The target is a bacterial group II intron reverse transcriptase/maturase, a protein that helps its intron splice and copies the intron's RNA into DNA. The binding site is a mostly helical surface that mixes aliphatic and aromatic side chains with polar and charged ones.

Target sequence: MQARRNCWRYDWVVDLDMKAFFDTIDHDLLMKAVEKHVPESWIRLYILRWLKAPVIQEDGSRLERDRGTPQGGVISPILANLFLHYAFDAWMARTFPHLPFERYADDVVCHCRTKEEAEALLTALNHRMSECRLELHPEKTKVVYCKDGRRKGDHPHTCFDFLGFSFRARTVQDKQGNLFTGFNPGVSRKALKRIHETLRRININRATWAYLRQLADWLNPMVRGWVTYYGKFYPQPLERELVKIDLRLGCWARNKYKRLRGHKRQSWAWVKKVRMAQPTLFAHWEFVYSKKVG

The starting design is an 82-residue helical minibinder: MSEVERRIEEAREIMRRYREAPRLSAMQIEMFAAWFLQQLFQDVETGRNLKPMSEEERRRGRRLIREELRRVERERRRLARQ

Predicted complex (target, then binder):
């Protein structure tokens, strides 16, 4: 993860937030960027047709659009990358060639060595985005100090979110078991909320028609995905969220088995017994519990 | 070379150029290719934005587009397993 390494190498981050980017991309400027790669008029027609496609609202009505990209389109990130390649990447390479950045669609962080450099970059970025008919969010765009055990001082912002991670000072353990404070990514609060809501909507608590293996087959693909993506550098926030699946399994057991109905402590003991007997049945069990052994 | 064949080759050339562009993954390239081919398939079905075609030409165009879509879908599945 390059952003993590750059936060260790550069003391300052400019965390860009583009105000309503997908809803506000200027179609004329986007088509100019498309023209630079795509001389074929029929391909430009397909892109324009897609850009102008009406939005179907919740009540079934159609909303015509003159800016932005269609909701949920698979191609929206691709067109955003094309737009920002010219609006941001190429401009950044010309104007600040020594400042590394990470960009995924409209999520951008830039790394600077000094506060003065970060403030100069932010001023130039405000002007550049305005040239591209975009707006940086005035409160969410911020200059962040990568505060940790070696980098100290009081600054207004010492954390930021990027790609579903919260980057901040965190107590970590080195190979020798020593504790230190490092600037590291862990799953963001927004991403944890999305994980929580996904588990709530699945609502395994009431799936009494299923046996236990079927619940595992239902959950495990998503849980593996979350563990793979979020679980590497600072797993504790994700572990705390995923252990709550066991509470849902206890509720499911109470709903399914008469002997457990109304017996919360017994249901939790039952979940633990199943876990001890089949430690790989649910994907989160290895992630949450196995490192206590090693 | 038929108009459908020409459009497939133009789409391939654009995908080649985007493979070299920063910030586009191989998966994004294949998704973009699939999207183009689906639009082209619709235009073959309706006759819009293409010169007139005989029914033989339309059948050939549909076959060529479906062949290319299968290649793209195989590559997308391969990339998803990485």
């Amino acid at each position: 993860m390059q952003a993590r390494r750059n936060c260790w190498r550069y003391d300052w981050v400019v965390d860009l937030d583009m105000k309503a980017f997908f809803d506000t991309i200027d179609h004329d400027l986007l088509m100019k960027a498309v023209e630079k790669h795509v001389p074929e008029s029929w391909i430009r027609l397909y892109i324009l047709r897609w850009l102008k496609a009406p939005v179907i609202q919740e009540d079934g009505s159609r909303l015509e659009r003159d800016r932005g990209t269609p909701q949920g389109g698979v191609i929206s990130p691709i067109l955003a990358n094309l737009f920002l390649h010219y609006a941001f990447d190429a401009w950044m390479a010309r104007t600040f060639p020594h400042l590394p950045f990470e960009r995924y669609a409209d999520d951008v962080v830039c790394h600077c060595r000094t506060k003065e450099e970060a403030e100069a970059l932010l001023t130039a970025l405000n002007h550049r985005m305005s040239e591209c008919r975009l707006e940086l969010h005035p409160e969410k765009t911020k200059v962040v100090y990568c505060k940790d055990g070696r980098r100290k001082g009081d600054h207004p912002h010492t954390c930021f979110d990027f790609l579903g991670f919260s980057f901040r000072a965190r107590t970590v353990q080195d190979k020798q078991g020593n504790l230190f404070t490092g600037f590291n990514p862990g799953v963001s609060r927004k991403a944890l909320k999305r994980i929580h809501e996904t588990l709530r909507r699945i609502n395994i608590n009431r799936a009494t028609w299923a046996y236990l293996r079927q619940l595992a087959d239902w959950l495990n693909p998503m849980v593996r995905g979350w563990v793979t993506y979020y679980g590497k550098f600072y797993p504790q926030p994700l572990e705390r969220e995923l252990v709550k699946i066991d509470l849902r399994l206890g509720c499911w057991a109470r709903n399914k088995y008469k002997r457990l109905r109304g017996h919360k402590r017994q249901s939790w003991a039952w979940v633990k017994k199943v876990r001890m007997a089949q430690p790989t049945l649910f994907a989160h069990w290895e992630f949450v519990y196995s490192k206590k052994v090693g | 070379m038929s108009e459908v064949e020409r459009r497939i080759e133009e789409a391939r050339e654009i995908m080649r150029r985007y493979r070299e562009a920063p910030r586009l993954s191989a998966m994004q390239i294949e998704m973009f290719a699939a999207w183009f081919l689906q639009q082209l398939f619709q235009d073959v079905e309706t006759g819009r934005n293409l010169k007139p075609m005989s029914e033989e030409e339309r059948r050939r165009g549909r076959r060529l587009i479906r062949e290319e879509l299968r290649r793209v879908e195989r590559e997308r599945r391969r990339l998803a397993r990485q």

All structures and binding outcomes here are computed predictions, not measurements. Each mutant is made by swapping binder residues in the best design so far, and is compared with that design.

The first mutant swaps arginine 48 to lysine in a binder loop. All told, it is predicted to bind the target about as strongly as the start. Arg48 sits near the like charge of target Arg49, while Lys48 has no lasting contact with the target. Binder Tyr18 also loses touch with target Leu82. Any relief of repulsion seems to count for little, and Arg48 stays.

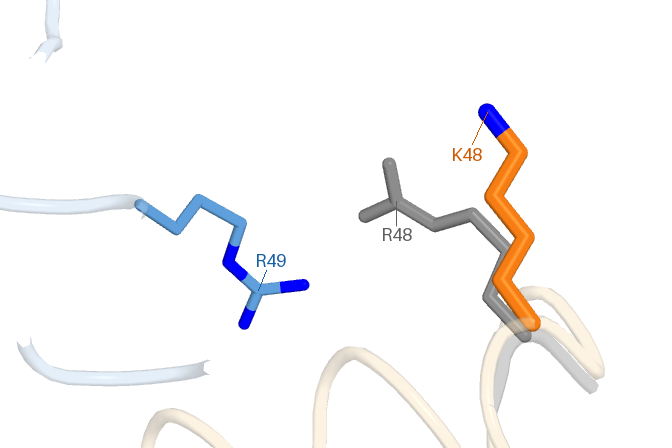
Arginine 48 to lysine near target Arg49, with the old side chain in gray, the new one in orange and the target in blue. The close-ups each come from a single predicted structure, whose polar contacts are dashed; a bond that most other predictions lack is treated as absent in the text.

The next mutant pairs arginine 23 to alanine, in a loop, with phenylalanine 32 to leucine, in helix 2. Summary for the pair: a predicted improvement, and both swaps are carried forward. Arg23 only grazes target Asn81, whereas Ala23 rests against target His85. Leu32 keeps the phenylalanine's contact with target Ile75 but not with Ile78, and binder Gln28 gains a hydrogen bond to target Asn81. Smaller side chains may let the binder settle better, though neither swap can be credited alone.

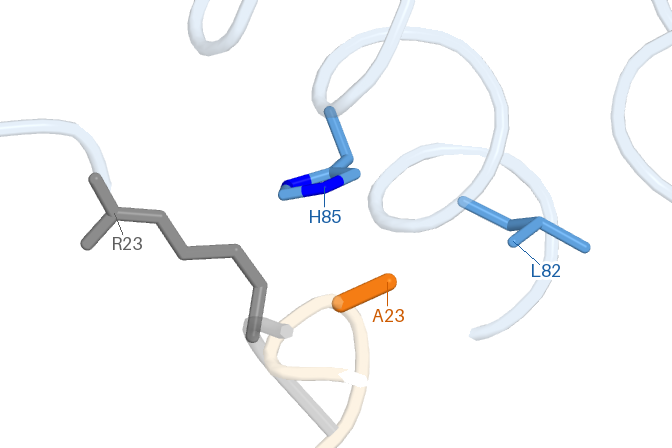
Arginine 23 to alanine beside target Leu82 and His85, with the old binder overlaid on the new pose.

As a result of swapping tryptophan 35 to phenylalanine in helix 2, predicted affinity is essentially neither gained nor lost. Trp35 lies against target Tyr46, Ile47, Trp50 and Ile75, and Phe35 reaches all of these except Ile47. A smaller aromatic ring apparently covers enough of this hydrophobic patch. Trp35 is retained.

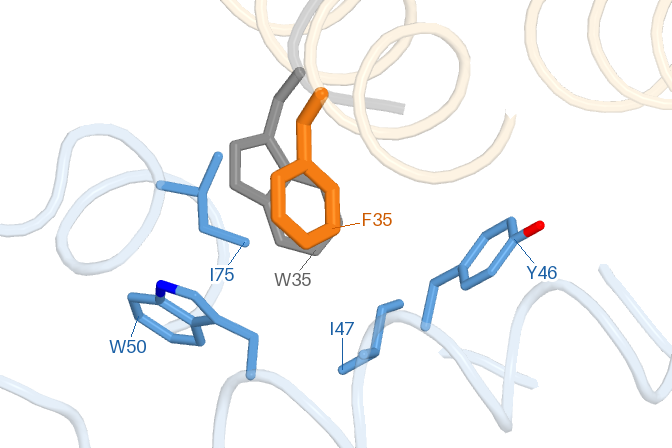
Tryptophan 35 to phenylalanine among target Tyr46, Ile47, Trp50 and Ile75.

Another helix 2 mutant swaps leucine 40 to asparagine. All told, it is predicted to bind far more weakly, and it is dropped. Leu40 only brushes target Tyr46, yet the mutant has no reliable placement on the target. Direct contacts do not explain this. The leucine may support the binder's own fold, which a polar residue with low helix propensity would do poorly.

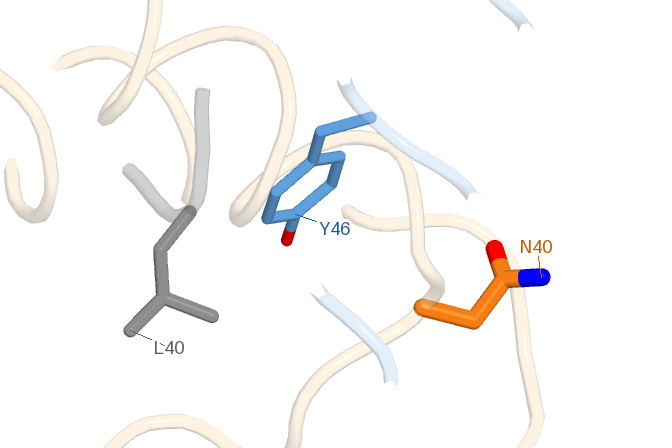
Leucine 40 to asparagine near target Tyr46, with the mutant overlaid on the earlier pose.

In the same helix, a mutant swaps leucine 32 to aspartate. Summary for this swap: a large predicted setback, so Leu32 stays. The leucine sits against target Ile75, and with aspartate no convincing complex emerges. The likely cost is stripping water from a charged group beside a nonpolar surface.

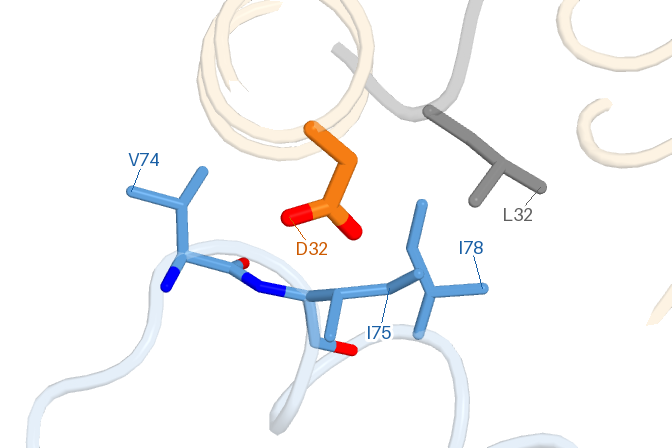
Leucine 32 to aspartate beside target Val74, Ile75 and Ile78.

A double mutant combines glutamate 10 to phenylalanine, in helix 1, with arginine 48 to tryptophan, in a loop. As a result, much predicted affinity is lost, and neither swap is kept. Glu10 hydrogen-bonds to target Trp42, which a phenylalanine side chain cannot do in the same way, and binder Arg48 lies near target Arg49. The mutant's position on the target is uncertain, and either swap or both could be responsible.

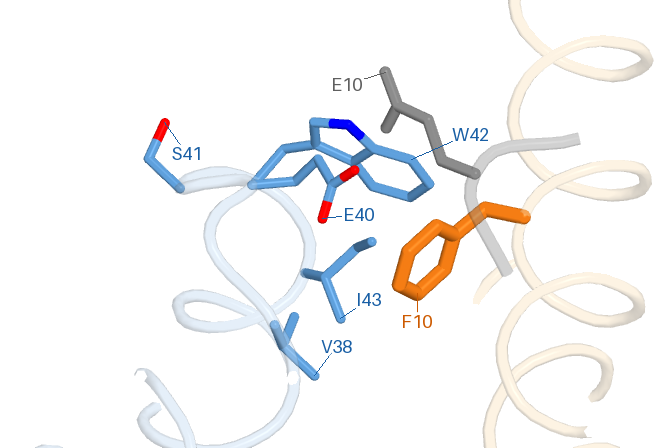
Glutamate 10 to phenylalanine near target Val38, Glu40, Trp42 and Ile43.

The next swap is methionine 31 to tryptophan in helix 2. All told, this mutant is expected to bind far more weakly, and Met31 remains. The methionine leans on target Ile78, while the tryptophan version finds no dependable binding arrangement. A bulky, rigid ring may not fit where a flexible chain does.

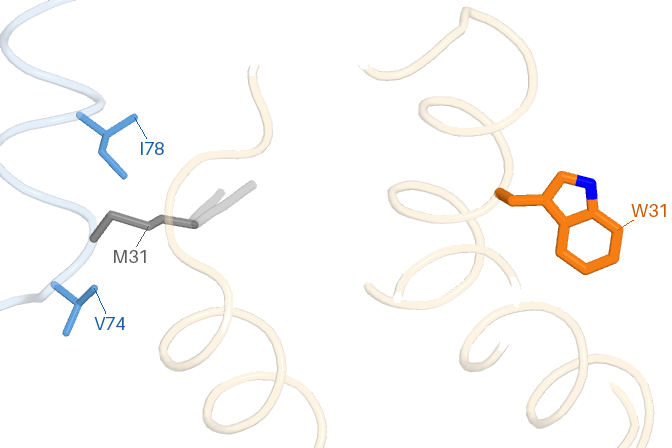
Methionine 31 to tryptophan near target Val74 and Ile78, with the mutant overlaid on the earlier pose.

In helix 1, a mutant swaps arginine 7 to isoleucine. Summary for this swap: a large setback in modelled binding, and it is discarded. Arg7 lies along target Trp42 and hydrogen-bonds to target Tyr46, whereas the mutant cannot be placed with confidence. Isoleucine has neither arginine's reach nor its charged, hydrogen-bonding tip, and both plausibly matter beside these aromatic rings.

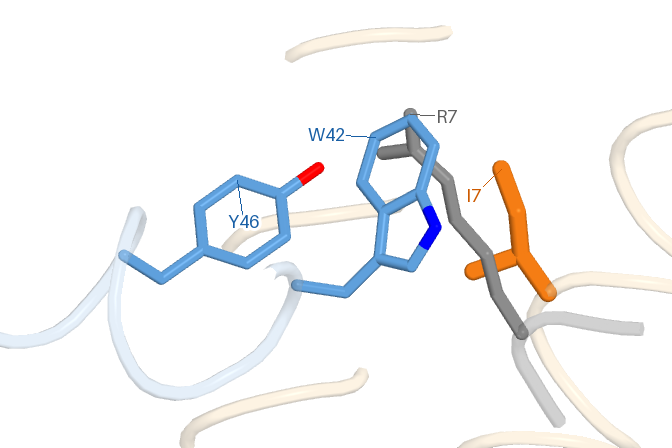
Arginine 7 to isoleucine beside target Trp42 and Tyr46.

Another double mutant swaps tyrosine 18 to alanine, in helix 1, and alanine 23 to leucine, in the following loop. As a result, predicted affinity is lost, and the pair is set aside. Tyr18 hydrogen-bonds to the backbone of target Val34 and touches target His37, Val38 and Leu82, while Ala18 makes no persistent contact. Leu23 keeps the contact with target His85 and adds His37. Losing the ring could matter, but this mutant cannot separate that from the added bulk in the loop.

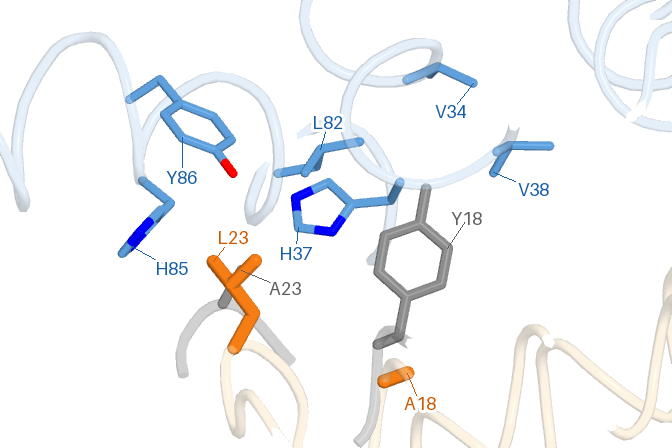
Tyrosine 18 to alanine and alanine 23 to leucine among target Val34, His37, Val38, Leu82 and His85.

The following mutant swaps alanine 23 to leucine alone. All told, it is predicted to bind more weakly, so Ala23 stays. Both side chains meet target His85, but binder Tyr18 loses its contacts with target Val34 and Leu82, even as helix 1 gains contacts with target Glu40. The larger residue may shift how that helix sits. This swap could therefore account for the preceding loss without any help from Ala18.

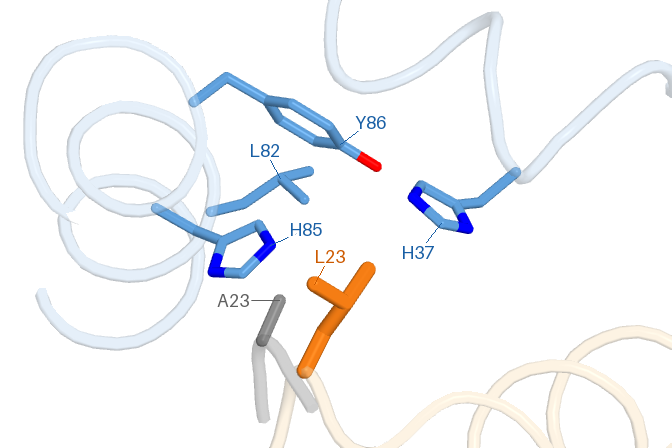
Alanine 23 to leucine beside target His37, Leu82, His85 and Tyr86.

A loop mutant swaps arginine 48 to phenylalanine. Summary for this swap: a large predicted setback, and Arg48 is kept. The like-charge pairing with target Arg49 is removed, yet no trustworthy complex forms, so the contacts offer no explanation. Since lysine is tolerated, the loop may need a flexible, polar or positive residue here. Tryptophan at this position may likewise have hurt the earlier double mutant.

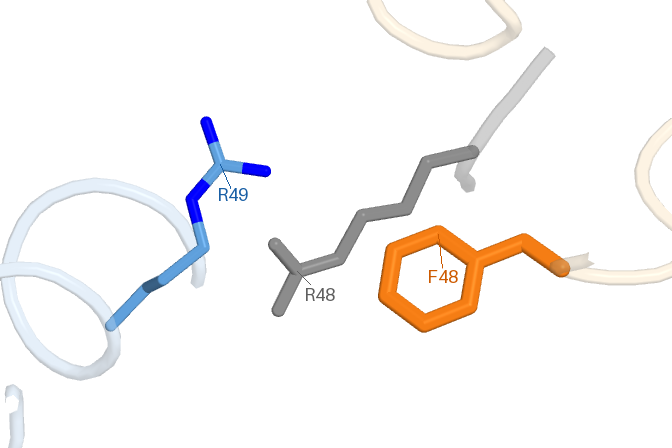
Arginine 48 to phenylalanine near target Arg49, with the mutant overlaid on the earlier pose.

As a result of swapping phenylalanine 36 to leucine in helix 2, predicted affinity is gained, and this mutant becomes the best design so far. Phe36 touches target Ile43 and Ile47, while Leu36 touches only Ile43. Binder Arg17 gains a salt bridge with target Glu40, although binder Tyr18 loses its hold on target Val34 and Leu82. Similar shifts accompany the weaker Leu23 mutant, so a better local fit of the smaller hydrophobic side chain is the likelier reason.

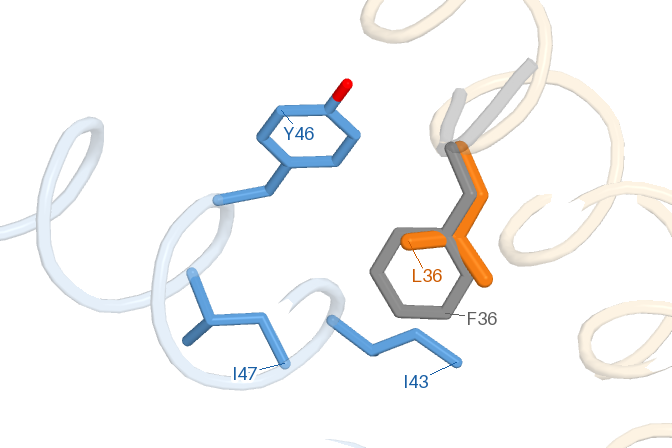
Phenylalanine 36 to leucine beside target Ile43, Tyr46 and Ile47.

The next mutant joins alanine 23 to tyrosine, in the loop, with tryptophan 35 to isoleucine, in helix 2. All told, it is predicted to bind more weakly, and neither swap is carried forward. Tyr23 extends from target His85 to Asn81 and Leu82, with a backbone hydrogen bond to Asn81. Ile35 touches target Val74 and Ile75 but gives up Tyr46, Ile47 and Trp50. Lost aromatic packing, extra bulk in the loop or both may be to blame.

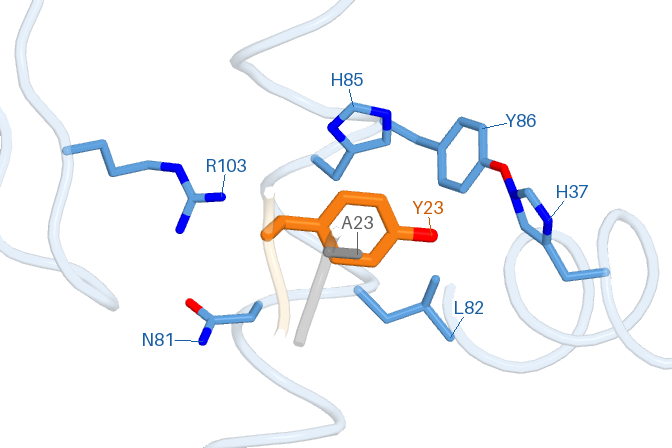
Alanine 23 to tyrosine near target Asn81, Leu82 and His85, with the old binder overlaid on the new pose.

Another mutant swaps leucine 32 to isoleucine in helix 2. Summary for this swap: a large computed setback, so Leu32 remains. The side chain's contact moves from target Ile75 to Ile78. Hydrogen bonds also disappear between binder Arg17 and the backbone of target His37, and between binder Gln28 and target Asn81. The residues are the same size, which points to shape: isoleucine branches next to the backbone and may sit awkwardly in this helix.

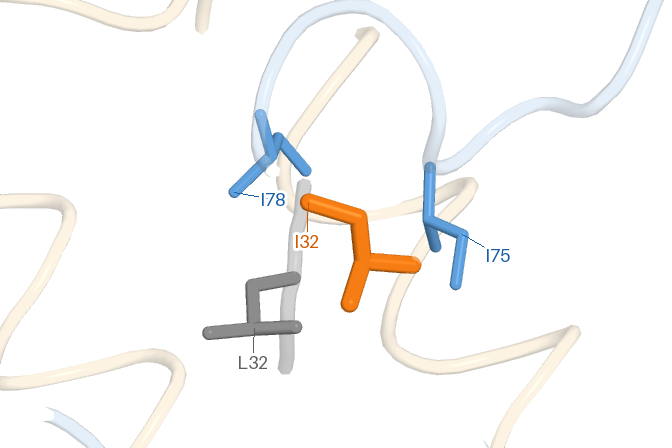
Leucine 32 to isoleucine beside target Ile75 and Ile78.

As a result of swapping arginine 7 to valine in helix 1, much predicted affinity is lost, and Arg7 stays. The arginine engages target Trp42 and Tyr46, while the valine mutant has no credible bound arrangement. As with isoleucine, a short, branched, nonpolar side chain seems unable to replace those interactions.

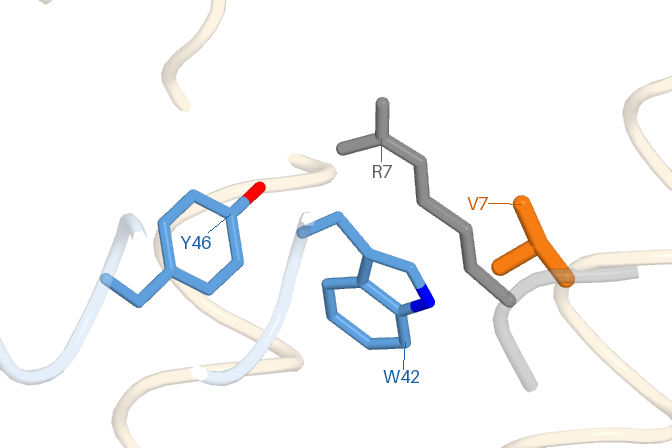
Arginine 7 to valine near target Trp42 and Tyr46, with the mutant overlaid on the earlier pose.

Further along helix 1, a mutant swaps tyrosine 18 to leucine. All told, it is predicted to bind more strongly and becomes the best design so far. Tyr18 by now touches only target His37, and Leu18 does the same. Binder Ile14 gains contact with target Pro39, and binder Pro22 with target His85, while binder Arg17 loses its hydrogen bond to the target backbone. Leucine may let its neighbours draw closer to the target.

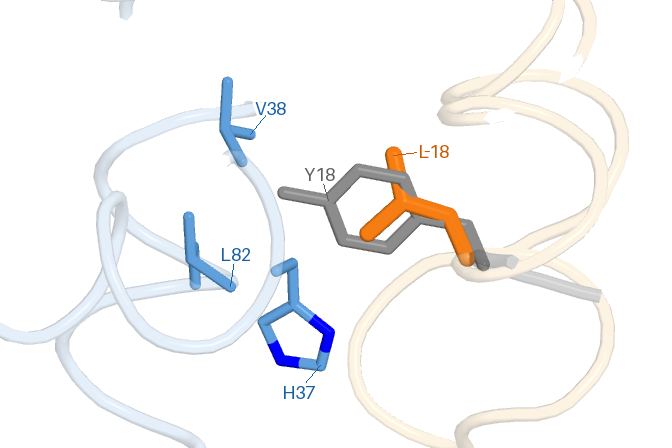
Tyrosine 18 to leucine beside target His37, Val38 and Leu82.

A loop mutant swaps asparagine 49 to aspartate. Summary for this swap: a neutral change in predicted binding, and it is not kept. Binder Asn49 skims target Leu45 and Arg49, whereas Asp49 forms a salt bridge with that arginine. Binder Gln39 loses its hydrogen bond to the same target residue, so one polar interaction may simply replace another.

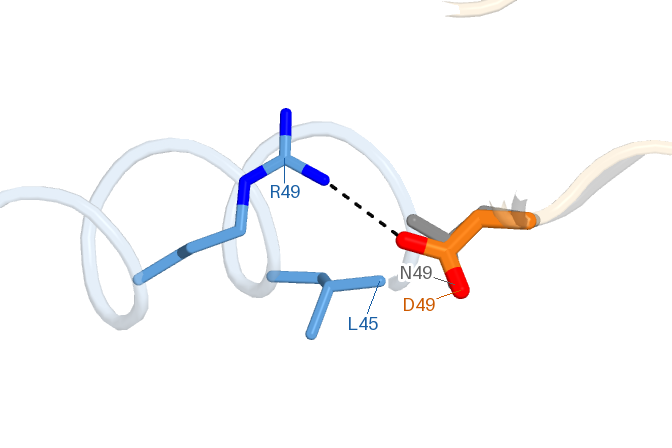
Asparagine 49 to aspartate near target Leu45 and Arg49.

The best design overall carries arginine 23 to alanine, phenylalanine 32 to leucine, phenylalanine 36 to leucine and tyrosine 18 to leucine. It has a confidently modelled interface and is predicted to bind far better than the start.

Its sequence: MSEVERRIEEAREIMRRLREAPALSAMQIEMLAAWLLQQLFQDVETGRNLKPMSEEERRRGRRLIREELRRVERERRRLARQ

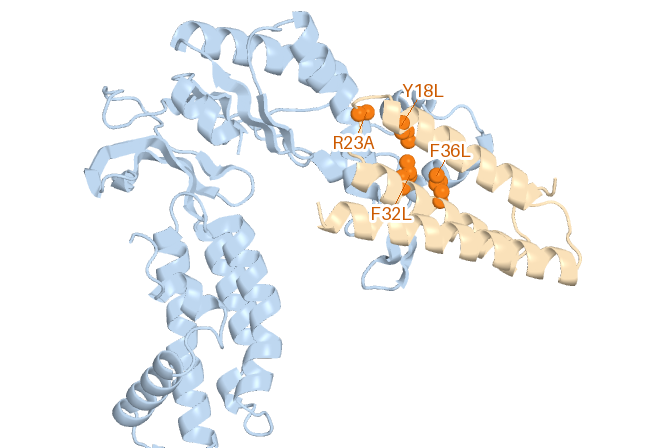
The final complex, with the target in pale blue, the binder in pale orange and the side chains that differ from the start as orange spheres.

Against this target, the predictions favor a well-fitted hydrophobic face on helix 2. Binder position 35 suits an aromatic ring, tryptophan or phenylalanine, against target Tyr46, Trp50 and Ile75. Leucine suits position 36 against target Ile43, and position 32 beside target Ile75 and Ile78. Elsewhere on the binder, they favor leucine at 18 against target His37 and a small alanine at 23 against target His85.

Polar binder residues surround this face: Arg7 and Glu10 meet target Trp42, Gln28 bonds to target Asn81, and Gln39 and Asp43 engage target Tyr46 and Arg49. Of these, only Arg7 is tested alone. The predictions disfavor isoleucine or valine at binder position 7, leucine at 23, tryptophan at 31, and aspartate or isoleucine at 32. They also warn against asparagine at 40 and phenylalanine at 48, even though those binder positions have little direct contact with the target.